Engineer: The target is a BlaI/MecI/CopY family transcriptional regulator from Enterococcus.

Target sequence: MLELTKSEYQILTYLFKFDQALTKTELVERVPDLNSNTTALVLASLLKKGYLEVNKVKYSRTVLARAYTPSISLVEFLKDHFGEKAIQKLIAYTINSIEDNERLDQFIQLIKERKRNIKTN

Starting binder: DEDEDEDESEGGQVMAAALKSLVLEIPVIRNFVQQVMPDFDFAEYAKVSPDTPLGRLMDRAVLRTFRMLAAGDSLEEMRASVRRMYAAARAQ

Folding the sequences together gives this model.
């Protein structure tokens, strides 16, 4: 149970959304509302709190820069905040909102594939 | 009503800010909020300050919804609770 600030939640959520390793510069370029100096402080704080890791060093303009990714998955993050039962319900409500049979069939195939993999026990 | 003071506490305000980020940026979260509040204006939510009456109302509605989700309440109960909250806000 780690407390995050409003800015820390915001930055972490963008990193979940973009789903790739990003440098500070790349993140600020994609989200115009972010201030470069403030974002650097928030990224450092998230790294210290264990919510980020540096997976790559990328060329950013003329210098090498660290690229950040979340250290936990979005699902694990949501479970930590709302509990597993709430996440199960969230998934159910999401599936129930789908009116496209083709998309539902895609979920069925994912479930079948997962079941096959765990049954080979 | 009985949880209104908790909703506006320091802890509740931090949680509302956290939920706002999730609601605005994560599609599965946005979709859930839309099922509870079909008329919820996400574009307005993105712009509105939490220090305005509208911003506070939207934050409270989102927070209420997620607290009810965590407590195991039904979708219908969430819809009814939020509708009462908006009705009370309009009453003055």
């Amino acid at each position: 149970m780690l407390e995050l600030t409003k800015s820390e939640y915001q930055i972490l959520t963008y990193l979940f959304k973009f789903d790739q390793a990003l440098t500070k510069t790349e993140l600020v370029e994609r989200v115009p509302d972010l201030n470069s100096n403030t974002t650097a402080l928030v990224l450092a704080s998230l790294l210290k709190k264990g919510y980020l890791e540096v997976n790559k060093v990328k060329y950013s303009r003329t210098v090498l820069a660290r690229a950040y990714t979340p250290s936990i998955s979005l699902v694990e993050f949501l479970k930590d905040h709302f509990g597993e039962k709430a996440i199960q319900k969230l998934i159910a409500y999401t599936i129930n909102s789908i009116e496209d049979n083709e998309r539902l069939d895609q979920f069925i195939q994912l479930i079948k594939e997962r079941k096959r993999n765990i049954k080979t026990n | 009503d009985e949880d209104e003071d908790e909703d506006e506490s320091e802890g509740g305000q931090v949680m509302a800010a956290a939920l706002k980020s999730l609601v605005l940026e994560i599609p599965v979260i946005r979709n859930f909020v839309q099922q509870v509040m079909p008329d919820f204006d996400f574009a307005e939510y993105a712009k509105v300050s939490p220090d305005t009456p509208l911003g506070r109302l939207m934050d409270r509605a989102v927070l209420r919804t997620f607290r009810m989700l965590a407590a195991g309440d039904s979708l219908e109960e969430m819809r009814a609770s939020v509708r009462r909250m908006y009705a009370a806000a309009r009453a003055q």

Analyst: All structures and binding outcomes here are computed predictions, with no measurements behind them.

Engineer: What happens with alanine 18 to phenylalanine, serine 21 to valine and glutamate 25 to histidine in the binder's first helix?

Analyst: Predicted affinity is higher, and this candidate becomes the current lead. Ala18 packs only against target Tyr9, whereas Phe18 also reaches the target's Phe77, His81 and Phe82, an aromatic patch that plausibly suits a ring. Val21 rests on target Gln10 and Thr13, which serine only grazes. His25 lies against target Tyr14 and Lys17, giving up glutamate's hydrogen bond and salt bridge to them. No single substitution can take the credit.

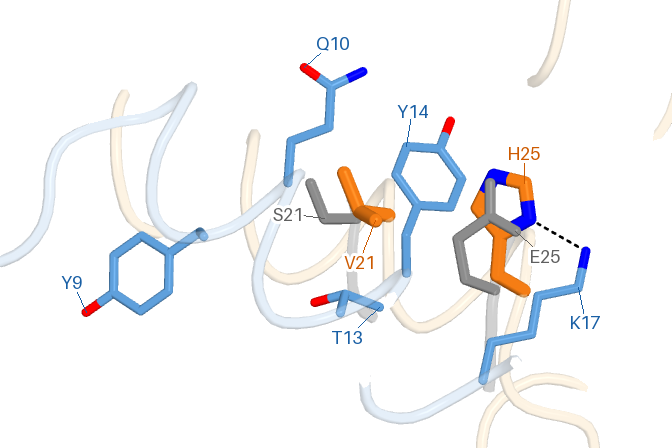
Glutamate 25 to histidine and serine 21 to valine, old side chains gray and new ones orange, with target Gln10, Thr13, Tyr14 and Lys17 in blue. In every panel, a dashed line is a polar contact in that particular model; the description keeps to bonds found in a majority of the models.

Engineer: On that lead, how about phenylalanine 18, phenylalanine 32 and methionine 78, each to leucine?

Analyst: The calculation strongly disfavors it and finds no reliable binding arrangement. Leucine is hydrophobic but lacks the broad ring that Phe18 offers the aromatic patch and Phe32 offers target Leu90 and Tyr93. Met78 only brushes that tyrosine, so the lost rings are the likelier cause.

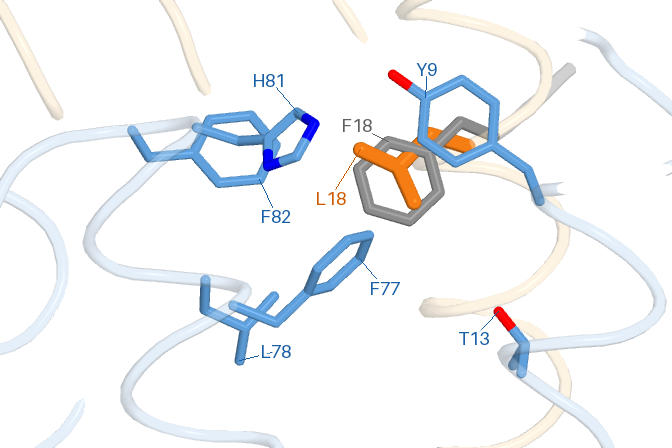
Phenylalanine 18 to leucine, with target Tyr9, Phe77, His81 and Phe82.

Engineer: And phenylalanine 32 to histidine alone?

Analyst: Computed binding goes down sharply, and the binder's placement becomes uncertain. Histidine keeps a ring at this second-helix position, but a smaller, more polar one. I infer that target Leu90 and Tyr93 need a large hydrophobic partner.

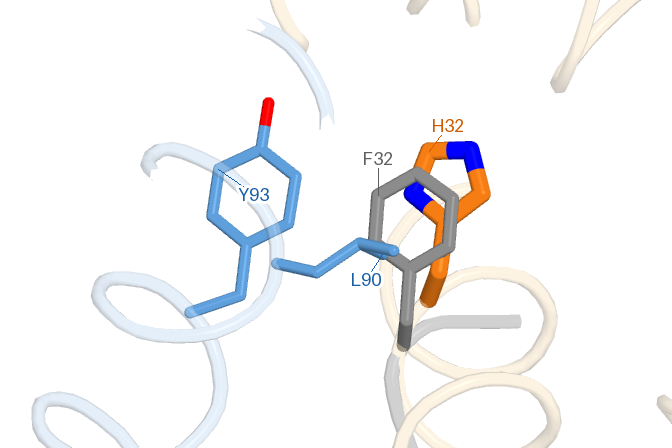
Phenylalanine 32 to histidine, beside target Leu90 and Tyr93.

Engineer: What about leucine 19 to methionine, histidine 25 to valine and glutamine 35 to histidine?

Analyst: That candidate is predicted to bind much worse. Met19 still meets target Phe82, and Val25 keeps target Tyr14 and Lys17 while adding Thr13. The clearer loss is in the second helix: Gln35 hydrogen-bonds to the backbone of target Tyr93, but His35 holds no lasting contact. Binder Asn31 also loses its hydrogen bond to target Ser97, and binder Val28 and Leu69 leave target Leu90. Histidine may be unable to match glutamine's reach, though the substitutions aren't separated.

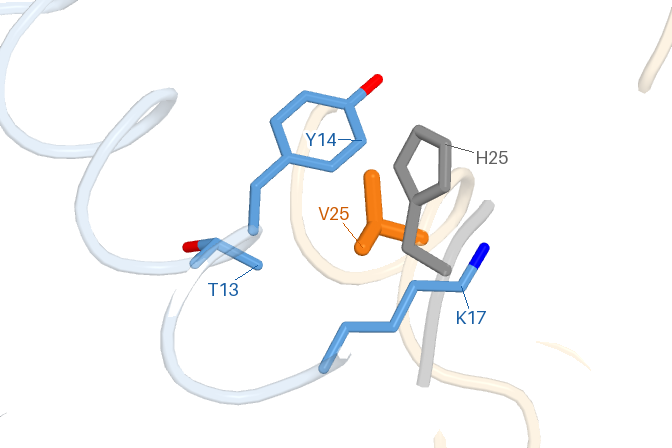
Histidine 25 to valine, with target Thr13, Tyr14 and Lys17.

Engineer: Leucine 19 to tryptophan, histidine 25 to proline and phenylalanine 32 to valine?

Analyst: Predicted affinity is far lower, with no dependable complex to inspect. Tryptophan might crowd target Phe82, proline could distort the first helix, and valine is probably too short to cover target Leu90 and Tyr93.

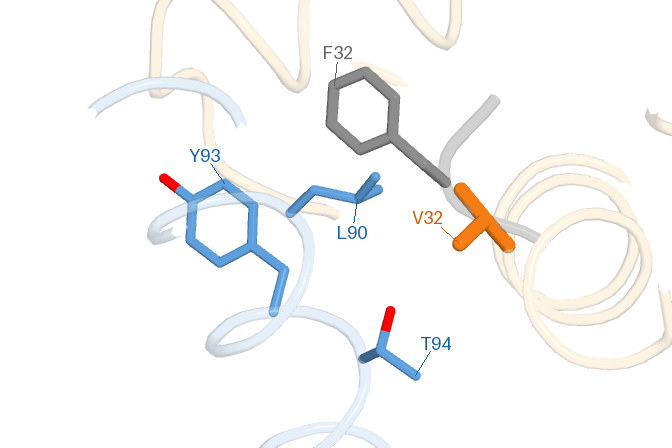
Phenylalanine 32 to valine, near target Leu90, Tyr93 and Thr94.

Engineer: How do asparagine 31 to glutamate, phenylalanine 32 to leucine and glutamine 35 to methionine fare?

Analyst: They are heavily disfavored by the calculation, and the new contacts can't be trusted. In the current lead, these second-helix residues place a hydrophobic ring between hydrogen bonds to target Ser97 and the backbone of target Tyr93. Leucine removes the ring and methionine's side chain cannot donate a hydrogen bond, so that arrangement may come apart.

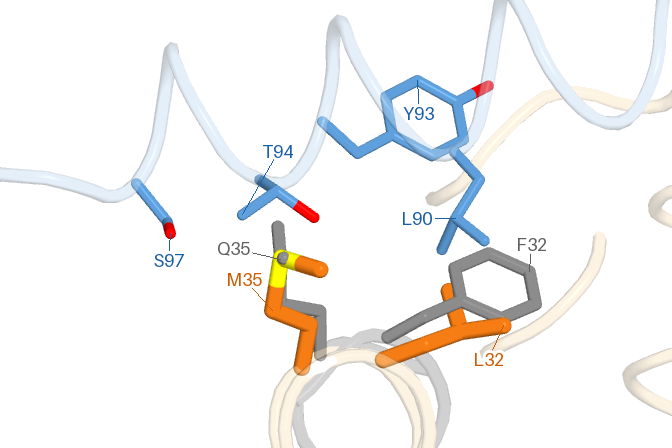
Glutamine 35 to methionine and phenylalanine 32 to leucine, with target Leu90, Tyr93, Thr94 and Ser97.

Engineer: What of phenylalanine 18 to serine, histidine 25 to tyrosine and asparagine 31 to glutamine?

Analyst: This one is predicted to bind far more weakly, with no clear placement. Small, polar serine seems a poor match for the aromatic patch. The larger residues at 25 and 31 could also disturb contacts with target Tyr14, Lys17 and Ser97.

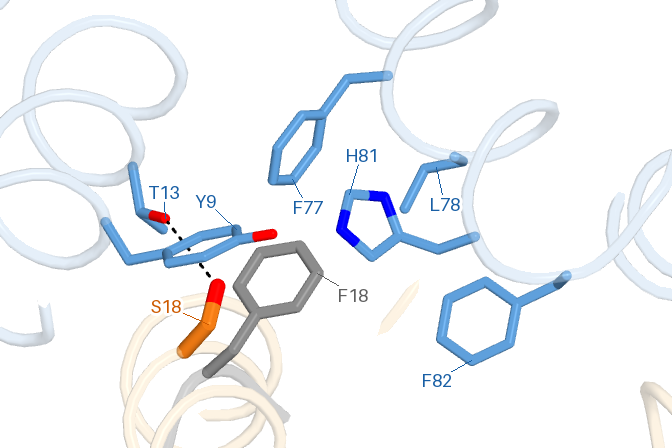
Phenylalanine 18 to serine, among target Tyr9, Phe77, His81 and Phe82.

Engineer: And glutamine 13 to glutamate alone?

Analyst: Computed binding goes up, and Glu13 joins the current lead. Glutamine, in the first helix, hardly meets target Lys6, whereas glutamate forms a salt bridge with it. The two side chains are almost the same size, so the negative charge probably explains the gain.

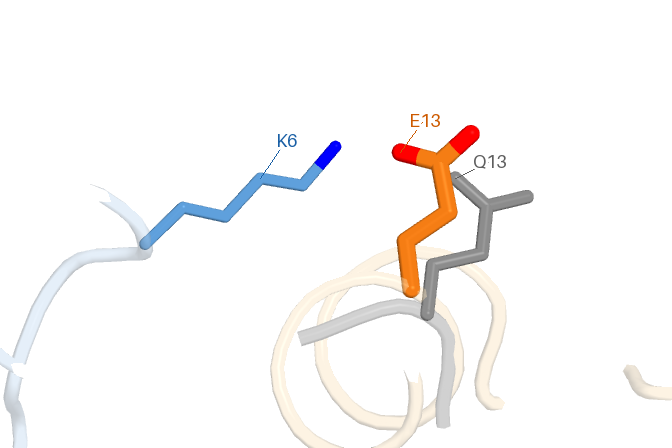
Glutamine 13 to glutamate, beside target Lys6.

Engineer: What does asparagine 31 to alanine do?

Analyst: It is predicted to bind much worse. Asn31 hydrogen-bonds to target Ser97, while alanine makes no stable contact. Alanine generally suits a helix, which points to the missing polar group as the cause.

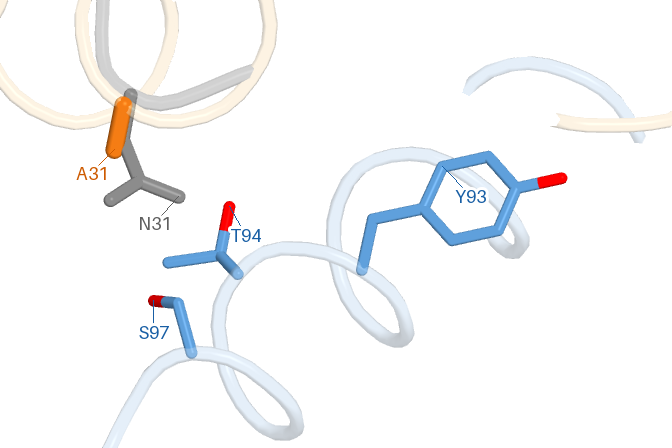
Asparagine 31 to alanine, with target Tyr93, Thr94 and Ser97.

Engineer: Leucine 75 to serine, in the fifth helix?

Analyst: Predicted affinity is much lower, and no convincing complex emerges. Leu75 lies against target Tyr93, as do binder Phe32 and Gln35. A short, polar serine presumably leaves part of that ring uncovered.

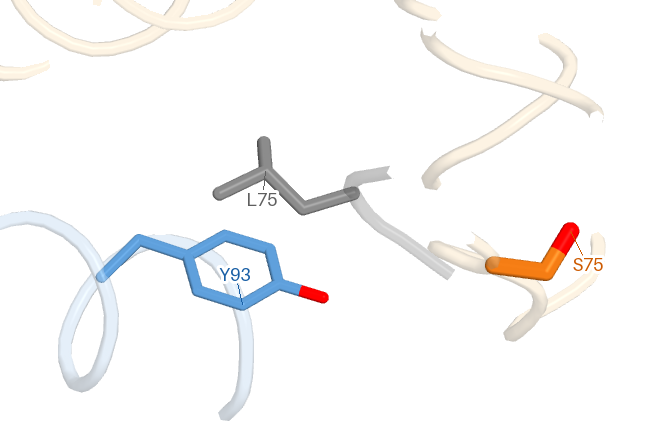
Leucine 75 to serine beside target Tyr93, with the variant overlaid on the earlier design's pose.

Engineer: How about isoleucine 29 to alanine, valine 48 to alanine and leucine 75 to methionine?

Analyst: The calculation favors this candidate, so all three pass into the current lead. Met75 keeps the contact with target Tyr93, consistent with a need for hydrophobic bulk there. Ile29 only skims target Leu78 and Leu90, and Ala29 has no lasting contact, nor does loop position 48 in either form. Binder Val28 loses its contact with target Thr94. These contacts don't explain the gain.

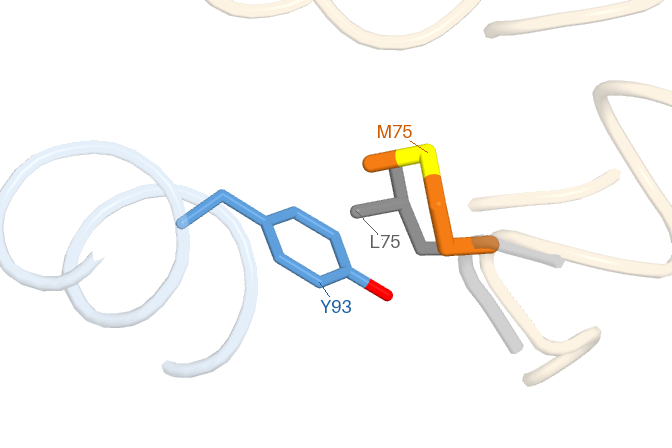
Leucine 75 to methionine, beside target Tyr93.

Engineer: Then leucine 22 to glycine, methionine 75 to tryptophan and methionine 78 to isoleucine?

Analyst: Computed binding goes down steeply, leaving the geometry unresolved. Glycine removes the side chain that meets target Leu78 and may loosen the first helix. Both methionines now rest on target Tyr93, where bulky tryptophan or branched isoleucine might fit less easily.

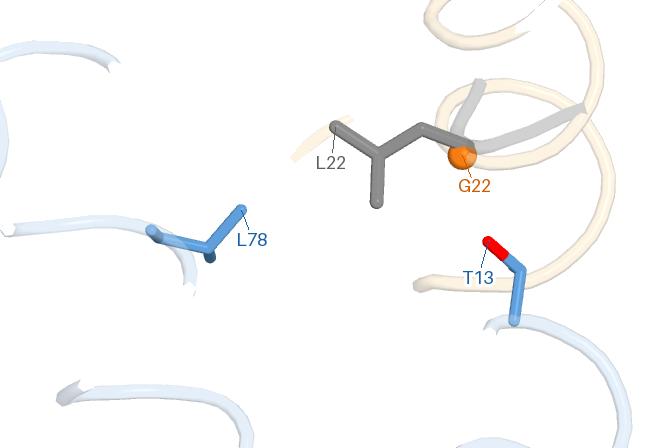
Leucine 22 to glycine near target Thr13 and Leu78, with the variant overlaid on the earlier design's pose.

Engineer: What about phenylalanine 18 to methionine, isoleucine 26 to valine and serine 74 to aspartate?

Analyst: Together they are predicted to bind much more weakly. Met18 keeps target Phe77 but trades the target's Tyr9 and His81 for Thr13 and Phe16. In the loop after the first helix, Ile26 touches target Thr13, Lys17 and Leu74, and the shorter valine holds none of them. Position 74 stays at the fringe of target Tyr93. Binder Met15 gains target His81 and Phe82, while binder His25 loses target Tyr14 and its hydrogen bond to target Lys17, suggesting that the first helix shifts unfavorably.

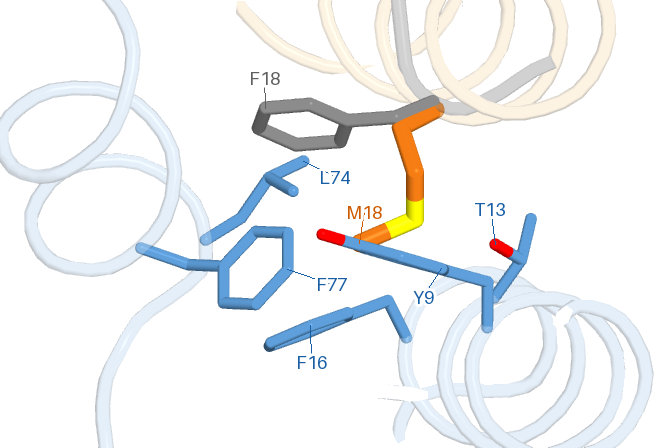
Phenylalanine 18 to methionine with target Tyr9, Thr13, Phe16 and Phe77, the old binder overlaid on the new pose.

Engineer: Glutamate 13 to glutamine, phenylalanine 18 to tryptophan and alanine 70 to methionine?

Analyst: Predicted affinity is lower. Trp18 keeps phenylalanine's partners, adds target Leu78 and Phe82, and hydrogen-bonds to target Thr13. Met70 touches target Phe82 just as alanine does. Gln13, however, gives up the salt bridge to target Lys6. That loss may outweigh the extra packing, but tryptophan's own effect remains unknown.

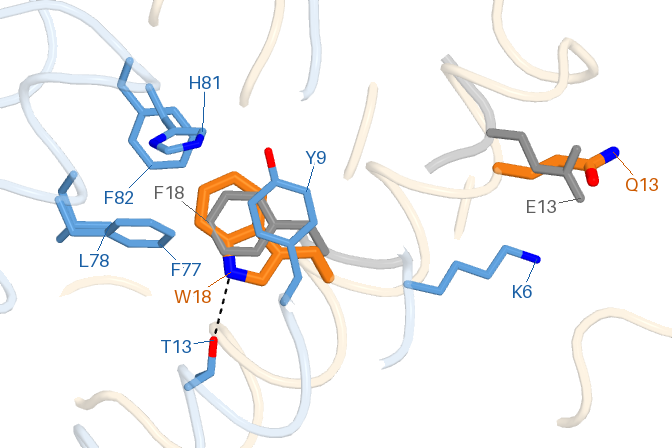
Phenylalanine 18 to tryptophan and glutamate 13 to glutamine, with target Lys6, Tyr9, Thr13, Phe77, His81 and Phe82.

Engineer: And glutamate 13 to glutamine with alanine 17 to aspartate and leucine 69 to tyrosine?

Analyst: That is strongly disfavored by the calculation, which can't place the binder reliably. Glu13's charge is gone again, and Asp17 doesn't rescue the candidate, although Ala17 sits against target Lys6. Tyrosine may be too large where Leu69, in the fourth helix, fits against target Ala86, Lys89 and Leu90.

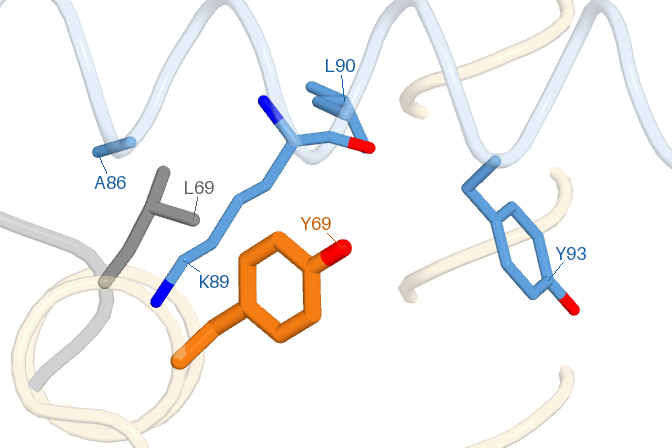
Leucine 69 to tyrosine, with target Ala86, Lys89, Leu90 and Tyr93.

Engineer: What about histidine 25 to asparagine?

Analyst: Computed binding is essentially unchanged, and the current lead keeps histidine. Both residues lie against target Tyr14 and Lys17 and hydrogen-bond to the lysine, so the ring appears dispensable here.

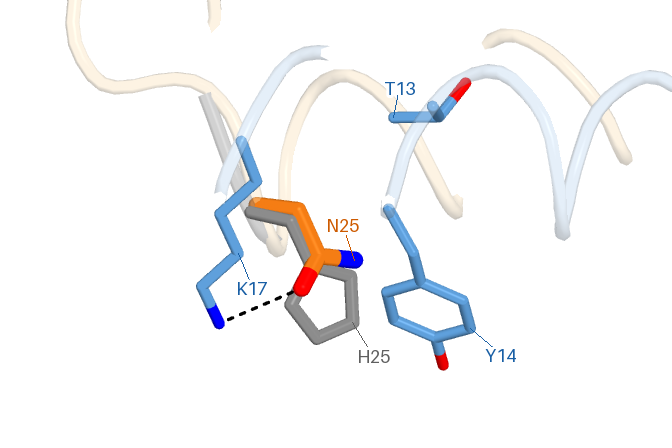
Histidine 25 to asparagine, with target Thr13, Tyr14 and Lys17.

Engineer: Which candidate is best overall?

Analyst: The one carrying glutamine 13 to glutamate, alanine 18 to phenylalanine, serine 21 to valine, glutamate 25 to histidine, isoleucine 29 to alanine, valine 48 to alanine and leucine 75 to methionine. It is predicted to bind far more tightly than the starting binder, with a confidently modelled interface.

Its sequence: DEDEDEDESEGGEVMAAFLKVLVLHIPVARNFVQQVMPDFDFAEYAKASPDTPLGRLMDRAVLRTFRMLAAGDSMEEMRASVRRMYAAARAQ

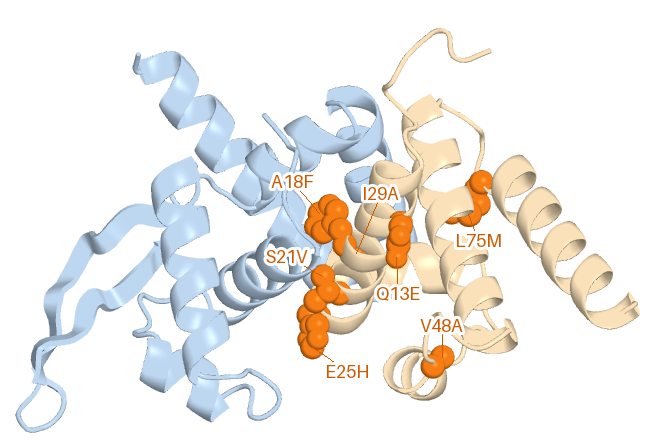
The whole final complex, target pale blue and binder pale orange, with side chains that differ from the start as orange spheres.

Engineer: So what does this target want from a binder?

Analyst: The predictions favor two hydrophobic areas with polar contacts alongside. In one, binder Phe18 sets a ring against target Tyr9, Phe77 and His81, while binder Leu19, Leu22 and Phe66 cover target Leu78 and Phe82, and binder Val21 and Ile26 meet target Thr13. In the other, target Leu90 and Tyr93 take the binder's Phe32, Leu69 and Met78, with methionine or leucine at 75.

Around these, they favor a negative charge at binder position 13 for target Lys6, histidine or asparagine at 25 for target Lys17, and probably glutamine at 35 for the backbone of target Tyr93. Asparagine at 31 is preferred to alanine, although its hydrogen bond to target Ser97 isn't among the final contacts.

The clearest things to avoid, each disfavored alone, are histidine at 32, alanine at 31 and serine at 75. Removing the ring at 18 or 32, shrinking 22 or 26, and putting proline at 25 also look costly in the predictions, but that evidence comes only from combined substitutions.